Antibody Fv variants against a pyridoxamine 5'-phosphate oxidase family protein

Target, a pyridoxamine 5'-phosphate oxidase family protein: MAKLTDEMKHMIDDGVAFIATVDHDGNPDIGPKMSIHVVDDNHIGYYERTAGQHYRNITDNGRLIVMVVDTAKKVGFRFHGPVTLHSDDDVFNKAVAFADEHGTKHPVTVPIMEITRIDSLAPGANAGKPIE

Starting Fv, with heavy (HC) and light (LC) chains each numbered sequentially: VH: EVQLVQSGAEVKKPGESLKISCKGSGYLFAKFYTGWVRQMPGKGLEWMGLILAALGIIEYSPSFQGQVTISADKSITTAYLQWSSLKASDTAMYYCARGNPDDLMGLNSWGQGTLVTVSS VL: DIVMTQTPLSSPVTLGQPASISCRSSQSLLYINGIYVLSWLQQRPGQPPRLLIYEASKRKSGVPDRFSGSGAGTDFTLKISRVEAEDVGVYYCMQSLQLPYTFGGGTKVEIK

The two are predicted to dock like this:
Amino acid sequence: MAKLTDEMKHMIDDGVAFIATVDHDGNPDIGPKMSIHVVDDNHIGYYERTAGQHYRNITDNGRLIVMVVDTAKKVGFRFHGPVTLHSDDDVFNKAVAFADEHGTKHPVTVPIMEITRIDSLAPGANAGKPIE
Amino acid sequence: EVQLVQSGAEVKKPGESLKISCKGSGYLFAKFYTGWVRQMPGKGLEWMGLILAALGIIEYSPSFQGQVTISADKSITTAYLQWSSLKASDTAMYYCARGNPDDLMGLNSWGQGTLVTVSS
Amino acid sequence: DIVMTQTPLSSPVTLGQPASISCRSSQSLLYINGIYVLSWLQQRPGQPPRLLIYEASKRKSGVPDRFSGSGAGTDFTLKISRVEAEDVGVYYCMQSLQLPYTFGGGTKVEIK
């Protein structure tokens, strides 16, 4: 498992993260998810609210990439790992309570990634290479 | 608690400029759409446009393109609606409203409105 | 642009009786996940609009269960099972499937 630094945590929670998934035939899908957040030092989650193509792709194969970039600070990271879909459990119930408190749609499920690889996207010779 | 608080009522003359504000609190302001809606006296609702400040996305209704400017200041969680030269026909109530890019609830929280009166 | 047409324009209702409001869109509001992206807003006199119903039939948290939404495709209905004095106001349907967002013309609900 790879461990999030404080910088990574701030970028995930306070910034805009993008997710990428792939279907069975290899067709990629990419887009922003505003609910991407830190779960703990080794896990990133988001709230799946629309059950669209990303949800179908993750359900099919458990593959997910999360990317965050801060262009002003010229830093960025890509996160990889297996994904678990949380439904009808304590994780899901907390997400429902959060949605009610904040006036947002209830999630259909809560995908959580166990981070196994972190790539640097900072400019330079190490761009795109693993940190851990 | 989610709140959108708008600037106070304005009385202006034709040709004057105006910038009204909408301060969002209780949520990550830059990650949500802030939309603007006009309601002319005794009339219905008209969507004017939106901003998603985290991505620098601004979209206007075709009816309002070139008529107003939508902007935001992320550091004070505030969206703006601005005219360079007001017309009497700009007399209306103006609402800001929050939308979530990640769901389909539409405009799920609304400000109290800013009454703009433009008269000679 | 998606045109939203509401009927009736005005709906006078006796207290405790039902009210029904129709909204028709110029094209289907179906999204890829099988839901309809149609909302109902309430605007009480002198107040901002508030969201009552989203996805055609889901009540926002805190909205009384006397409000219900139904419909599919291009035809949608808001029902108030027993109208109360606080339900007086103008009701709008709204689509947020695509930009520009568009509203119905409104239906005034009043007690008489």
């Amino acid at each position: 498992m790879a461990k999030l630094t404080d910088e990574m945590k701030h970028m995930i929670d306070d910034g805009v993260a993008f997710i990428a998934t792939v279907d069975h035939d290899g067709n990629p899908d990419i887009g922003p998810k505003m609910s991407i957040h830190v779960v703990d030092d080794n896990h990133i989650g988001y709230y799946e609210r629309t059950a669209g193509q990303h949800y179908r792709n993750i359900t099919d194969n458990g593959r997910l990439i999360v990317m965050v970039v801060d262009t002003a600070k010229k830093v960025g990271f890509r996160f990889h790992g297996p994904v678990t879909l949380h439904s009808d459990d304590d994780v899901f119930n907390k997400a429902v309570a959060f949605a009610d408190e904040h006036g947002t749609k209830h999630p259909v499920t809560v995908p959580i990634m166990e981070i196994t690889r972190i790539d640097s996207l900072a400019p330079g010779a190490n761009a795109g290479k693993p940190i851990e | 608690e989610v709140q959108l608080v708008q600037s106070g009522a304005e009385v202006k003359k034709p040709g004057e400029s105006l910038k009204i504000s909408c301060k969002g609190s209780g949520y990550l302001f830059a990650k949500f759409y802030t939309g603007w809606v006009r309601q002319m006296p005794g009339k219905g609702l008209e969507w004017m446009g939106l901003i998603l400040a985290a991505l620098g996305i601004i979209e206007y209704s075709p009816s309002f393109q070139g008529q107003v400017t939508i902007s935001a200041d992320k550091s004070i969680t505030t969206a703006y609606l601005q005219w360079s030269s007001l017309k009497a026909s700009d007399t209306a109530m103006y609402y800001c409203a929050r939308g979530n890019p990640d769901d389909l609830m539409g405009l799920n929280s609304w400000g109290q409105g800013t009454l703009v009166t433009v008269s000679s | 642009d998606i045109v939203m047409t509401q009927t009736p324009l005005s709906s006078p209702v006796t207290l405790g009786q039902p009210a029904s409001i129709s909204c028709r869109s110029s094209q289907s509001l179906l999204y890829i996940n099988g839901i309809y992206v149609l909302s109902w807003l309430q605007q009480r006199p002198g107040q901002p609009p508030r969201l009552l119903i989203y996805e055609a039939s889901k009540r926002k948290s805190g909205v009384p269960d006397r409000f219900s939404g139904s419909g599919a495709g291009t035809d949608f209905t808001l029902k108030i099972s027993r109208v109360e004095a606080e339900d007086v106001g103008v009701y709008y349907c709204m689509q947020s499937l695509q930009l520009p967002y568009t509203f119905g013309g409104g239906t005034k609900v009043e007690i008489k």

All structures and binding outcomes here come from computation, not from measurement.

Variant 1. HC Ala54Met with LC Ile32Thr is predicted to be harmful relative to the starting design. Beforehand, HC Ala54 in CDR-H2 only grazes target Val16, and LC Ile32 in CDR-L1 grazes target Gly52 and Arg56. One substitution adds bulk and the other polarity, but the variant cannot be placed reliably on the target, so contacts do not explain the loss. The starting design remains the incumbent.

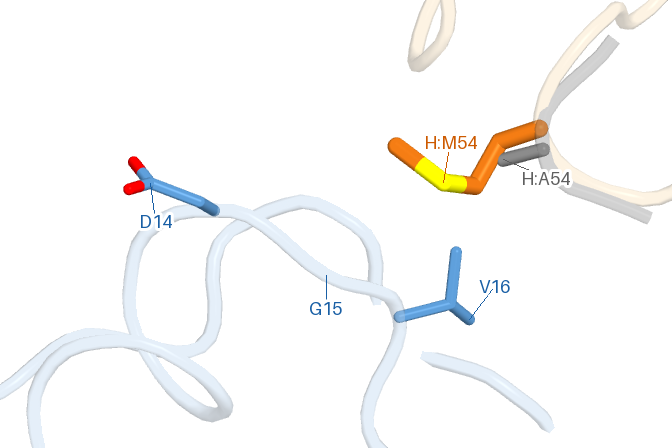
HC Ala54Met beside target Asp14, Gly15 and Val16, with the old side chain gray, the new one orange and target residues blue. Each close-up shows one of several predicted models, with close polar atoms joined by dashes; the discussion ignores those that don't recur across predictions.

Variant 2. With LC Ile32Glu and LC Lys60Tyr, predicted affinity increases. LC Lys60 in CDR-L2 has no lasting contact, whereas the tyrosine rests against target Gly103 and hydrogen-bonds to its backbone. HC Arg98 gains a bond to that backbone too. LC Glu32 stays peripheral, brushing target Gly52, Gln53 and Arg56, though its charge may suit the arginine. Either substitution could contribute, and both enter the new incumbent.

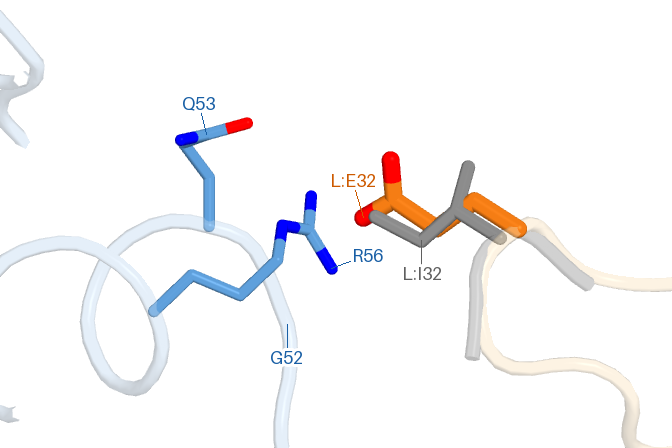
LC Ile32Glu with target Gly52, Gln53 and Arg56.

Variant 3. LC Asn33Ser is predicted to be harmless, with no clear gain. The CDR-L1 asparagine hydrogen-bonds to the backbone of target Thr50, and the serine bonds to that of neighboring Ala51. One small polar side chain apparently stands in for another along this target loop. The incumbent keeps LC Asn33.

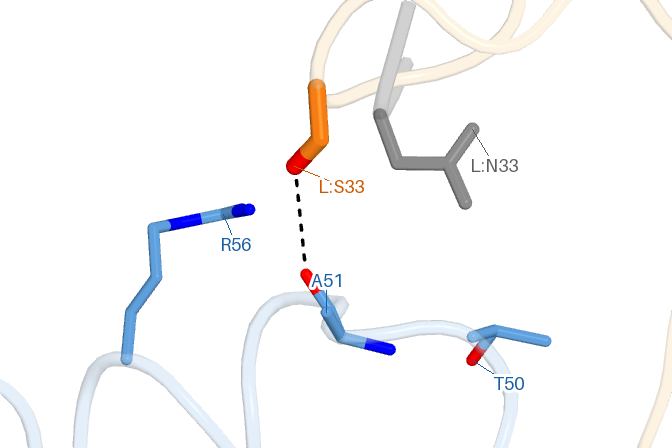
LC Asn33Ser with target Thr50, Ala51 and Arg56.

Variant 4. HC Lys31Glu with HC Asp102Glu is strongly disfavored by the calculation. In the incumbent, HC Lys31 in CDR-H1 bonds to the backbone of target Asp13 and Gly15 and lies against Asp14, Gly15 and Met34. HC Asp102 in CDR-H3 bonds to the backbone of target Met34 and Ser35 and forms a salt bridge with Arg49. The variant yields no dependable model. Plausibly, HC Glu31 is repelled by the acidic patch and cannot donate bonds to its carbonyls, while the longer HC Glu102 overshoots its partners. Neither is kept.

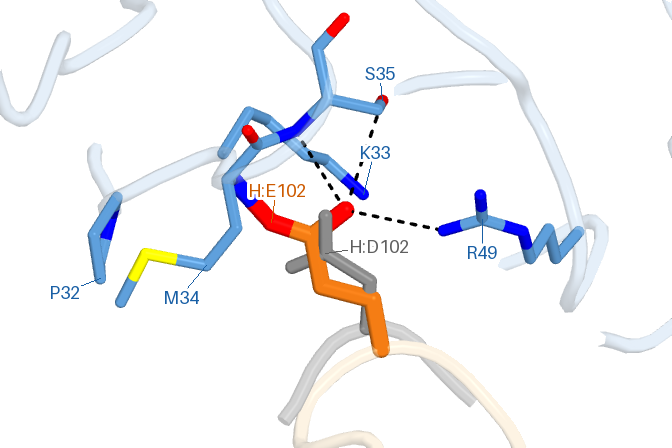
HC Asp102Glu with target Lys33, Met34, Ser35 and Arg49.

Variant 5. HC Asp103Phe and HC Met105Asn, both in CDR-H3, make predicted binding much weaker. HC Asp103 sits against target Arg49 and Lys105 and bonds to the Lys105 backbone, while HC Met105 lies along target Thr104 and Lys105. The new contacts are unknown because the variant's placement is uncertain. Removing an acid between basic residues could be costly, as could shortening a hydrophobic side chain to a polar one. The incumbent stands.

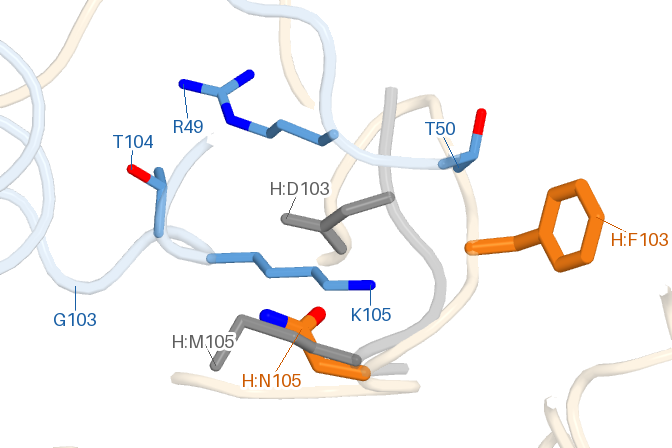
HC Met105Asn and HC Asp103Phe, overlaid on the earlier design's pose, with target Arg49, Thr104 and Lys105.

Variant 6. LC Tyr54His with LC Tyr60Leu is predicted to be tolerated, coming out about level. At framework position LC 54, either ring only skims target Lys105. LC Leu60 gives up the tyrosine's packing and hydrogen bond at target Gly103, but LC Lys58 also ceases to sit near the like charge of target Lys105. These effects may cancel, or both may be minor. The incumbent is unchanged.

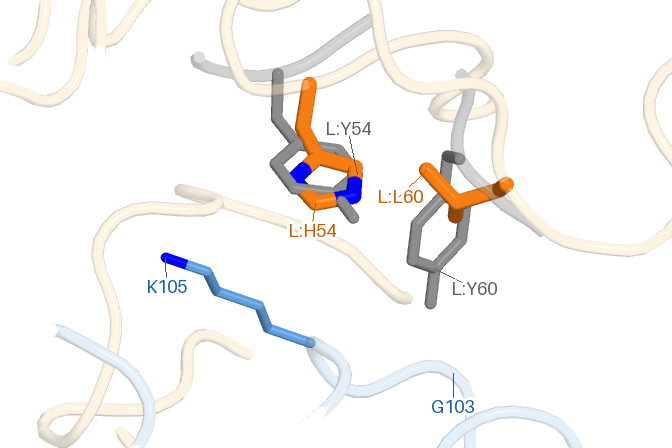
LC Tyr60Leu and LC Tyr54His with target Gly103 and Lys105.

Variant 7. LC Glu32Ile restores the starting residue, and predicted affinity decreases. The glutamate's light contacts with target Gly52, Gln53 and Arg56 give way to equally light ones with Thr50 and Gly52, and LC Asn33 gains a bond to the target Ala51 backbone. These contacts hardly explain the drop, although lost attraction to target Arg56 might. The incumbent retains LC Glu32.

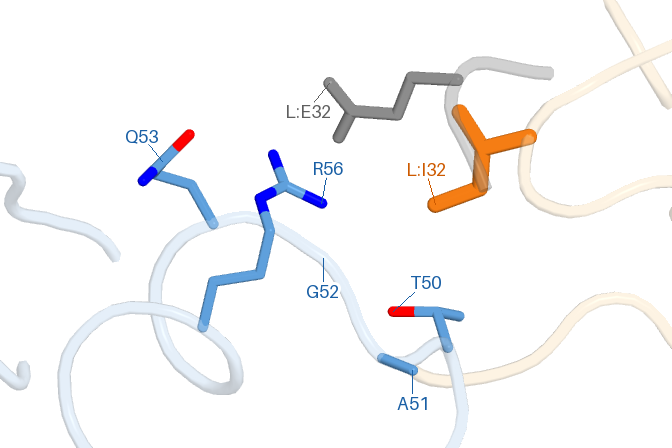
LC Glu32Ile with target Thr50, Gly52, Gln53 and Arg56.

Variant 8. HC Phe32Asp with HC Asp102Tyr is predicted to be damaging. HC Phe32 in CDR-H1 leans on target Thr104, whereas the aspartate finds no stable partner. HC Tyr102 touches target Pro32 and Met34 but lacks the old backbone bonds to Met34 and Ser35 and the salt bridge to Arg49. HC Pro101 also leaves target Met34, and the bonds from HC Arg98 to target Gly103 and from LC Asn33 to target Thr50 disappear. The new aromatic contact seems a poor exchange for these losses, and the pair is dropped.

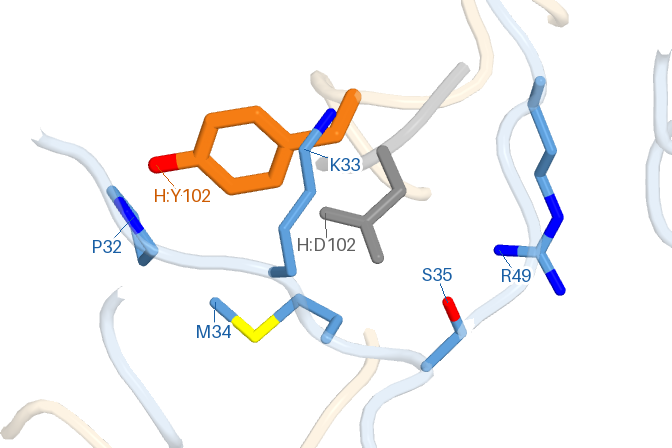
HC Asp102Tyr with target Pro32, Met34, Ser35 and Arg49.

Variant 9. With HC Leu28Met and HC Lys31Glu in CDR-H1, predicted binding is far weaker. HC Leu28 has only a glancing contact with target Asp13, whereas HC Lys31 bonds to the backbone of that acidic stretch. No trustworthy arrangement emerges for the variant. HC Lys31Glu is shared with variant 4, which makes charge reversal the likelier cause, though neither variant isolates it. The incumbent stays.

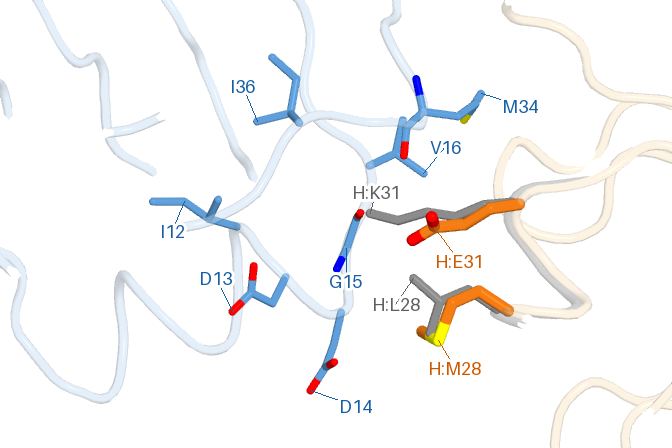
HC Lys31Glu and HC Leu28Met with target Asp13, Asp14, Gly15 and Met34.

Variant 10. HC Leu28Lys is predicted to be advantageous. Where leucine merely brushes target Asp13, lysine forms a salt bridge with target Asp14. Elsewhere, HC Lys31 gains a bond to the target Met34 backbone, and LC Tyr60 loses its bond to target Gly103. This lone substitution accounts for the gain, probably by bringing more positive charge to the acidic end of a target helix. It joins the incumbent.

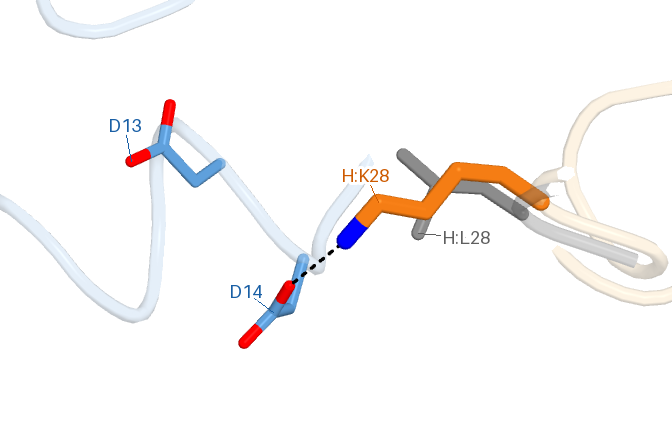
HC Leu28Lys with target Asp13 and Asp14.

Variant 11. HC Leu104Thr with LC Glu32Ile is favored by the calculation. HC Leu104 in CDR-H3 covers target Thr50, while the smaller threonine leaves it and just reaches target Lys105. LC Glu32 only grazes target Arg56, but LC Ile32 now settles on target Thr50, as does LC Tyr31, and LC Asn33 adds a bond to the target Ala51 backbone. Since LC Glu32Ile alone is disfavored in variant 7, its effect may depend on context, with the threonine making room for CDR-L1. Both substitutions are carried forward.

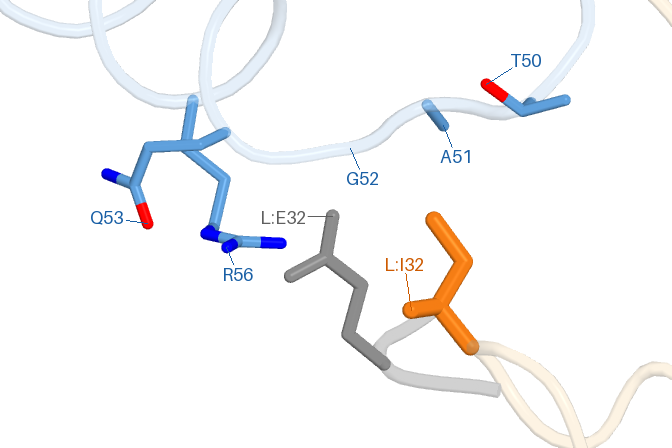
LC Glu32Ile with target Thr50, Ala51, Gly52 and Arg56.

Variant 12. HC Lys28Arg with LC Tyr31Gln is predicted to be very harmful. The arginine moves the salt bridge from target Asp14 to Asp13, where it also packs and bonds to the backbone. LC Gln31 loses the tyrosine's contact with target Thr50, LC Ile32 and LC Asn33 lose their hold there too, and HC Asp103 no longer rests on target Arg49. This pattern suggests that the ring supports CDR-L1 against the target, but a cost from the arginine is not excluded. Neither is adopted.

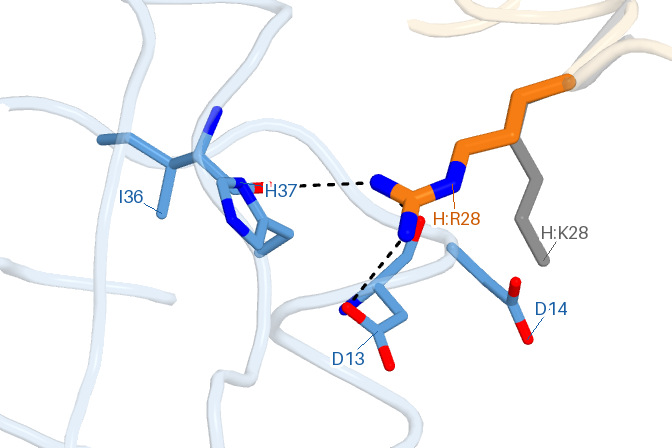
HC Lys28Arg with target Asp13, Asp14, Ile36 and His37.

Variant 13. HC Arg98Val, at the base of CDR-H3, is disfavored by the calculation. Arginine hydrogen-bonds to the backbone of target His102 and Gly103, while the short, nonpolar valine keeps no regular contact. HC Phe32 also comes away from target Thr104. LC Tyr60 regains its bond to target Gly103, apparently too little to replace a long hydrogen-bond donor. The incumbent keeps HC Arg98.

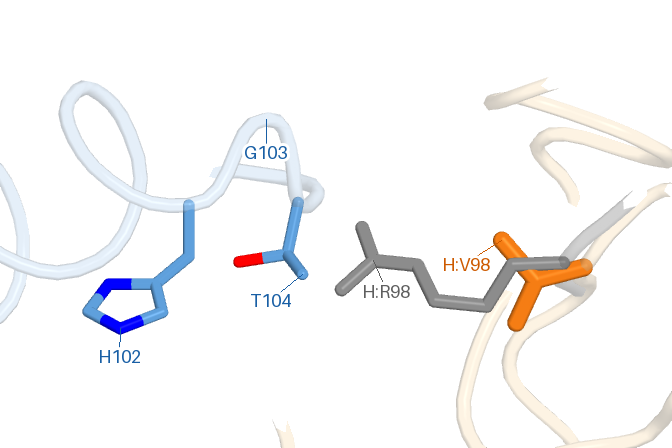
HC Arg98Val with target His102, Gly103 and Thr104.

Variant 14. With HC Asn100Trp and HC Met105Asp in CDR-H3, predicted affinity decreases sharply. HC Asn100 scarcely meets target Arg49 and Thr104, whereas tryptophan presses on Met34, Ser35 and Arg49. HC Asp105 touches target Lys105 and bonds to its backbone, but lacks the methionine's contact with target Gly103 and Thr104. Other contacts appear, including a salt bridge from HC Asp103 to target Arg49. However, HC Asp102 loses its packing on target Lys33 and its bond to Ser35, and HC Lys31 its packing on target Gly15. Crowding by the tryptophan, loss of the methionine or both may outweigh the additions. The incumbent holds.

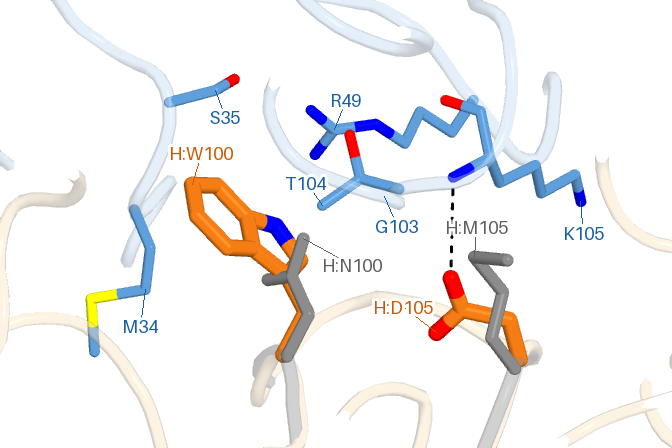
HC Met105Asp and HC Asn100Trp with target Met34, Ser35, Arg49, Thr104 and Lys105.

Variant 15. HC Ala54Leu with LC Lys58Glu leaves predicted binding about the same. Leucine turns a faint touch on target Val16 into packing against Gly15 and Val16. In CDR-L2, glutamate removes the like charge near target Lys105 without forming a salt bridge. Meanwhile HC Lys31 loses its bond and packing at target Gly15, which may offset any benefit. Neither substitution is retained.

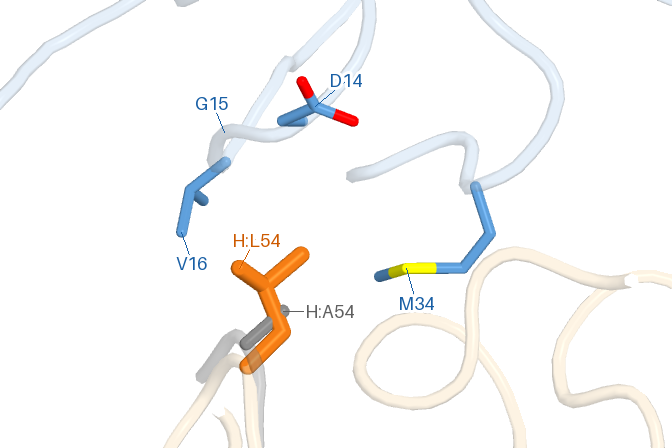
HC Ala54Leu with target Asp14, Gly15, Val16 and Met34.

The best design overall is variant 11, which carries HC Leu28Lys, HC Leu104Thr and LC Lys60Tyr, with LC 32 back at isoleucine. Its predicted binding is much stronger than that of the starting design, and its interface is modelled with moderate confidence.

Its sequence: VH: EVQLVQSGAEVKKPGESLKISCKGSGYKFAKFYTGWVRQMPGKGLEWMGLILAALGIIEYSPSFQGQVTISADKSITTAYLQWSSLKASDTAMYYCARGNPDDTMGLNSWGQGTLVTVSS VL: DIVMTQTPLSSPVTLGQPASISCRSSQSLLYINGIYVLSWLQQRPGQPPRLLIYEASKRYSGVPDRFSGSGAGTDFTLKISRVEAEDVGVYYCMQSLQLPYTFGGGTKVEIK

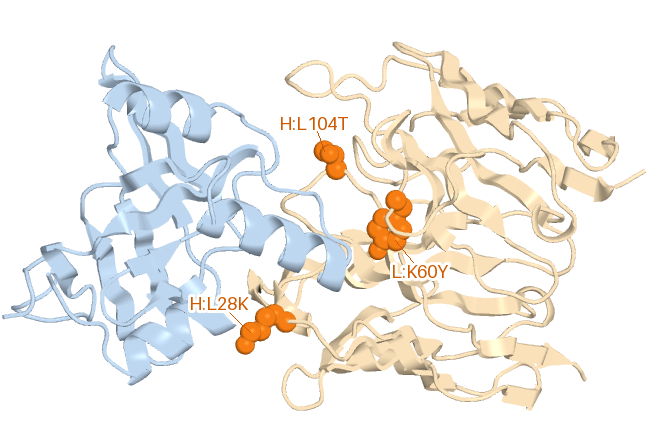
The whole final complex, with the target pale blue, the binder pale orange and side chains that differ from the start as orange spheres.

Against this target, the predictions favor positive charge facing target Asp13 and Asp14, with lysine at HC 28 for a salt bridge and at HC 31 for backbone hydrogen bonds. They also favor polar groups that reach other exposed backbone: HC Arg98 at target His102 and Gly103, HC Asp102 at target Met34 and Ser35, and HC Asp103 at target Lys105. Hydrophobic contacts surround these bonds, with HC Leu55 and HC Pro101 on target Met34 and HC Phe32 and HC Met105 on target Thr104, while LC Glu55 pairs with target Lys105. Around target Thr50, the preferred combination is LC Tyr31 and LC Ile32 with the smaller threonine at HC 104. Asparagine or serine can serve at LC 33.

The calculations disfavor a short nonpolar residue at HC 98. On the evidence of paired substitutions only, they also argue against acids at HC 31, HC 32 or HC 105, larger side chains at HC 100, HC 102 or HC 103, and loss of the ring at LC 31. Added packing brings no predicted gain here when it comes at the expense of hydrogen bonds to the target backbone.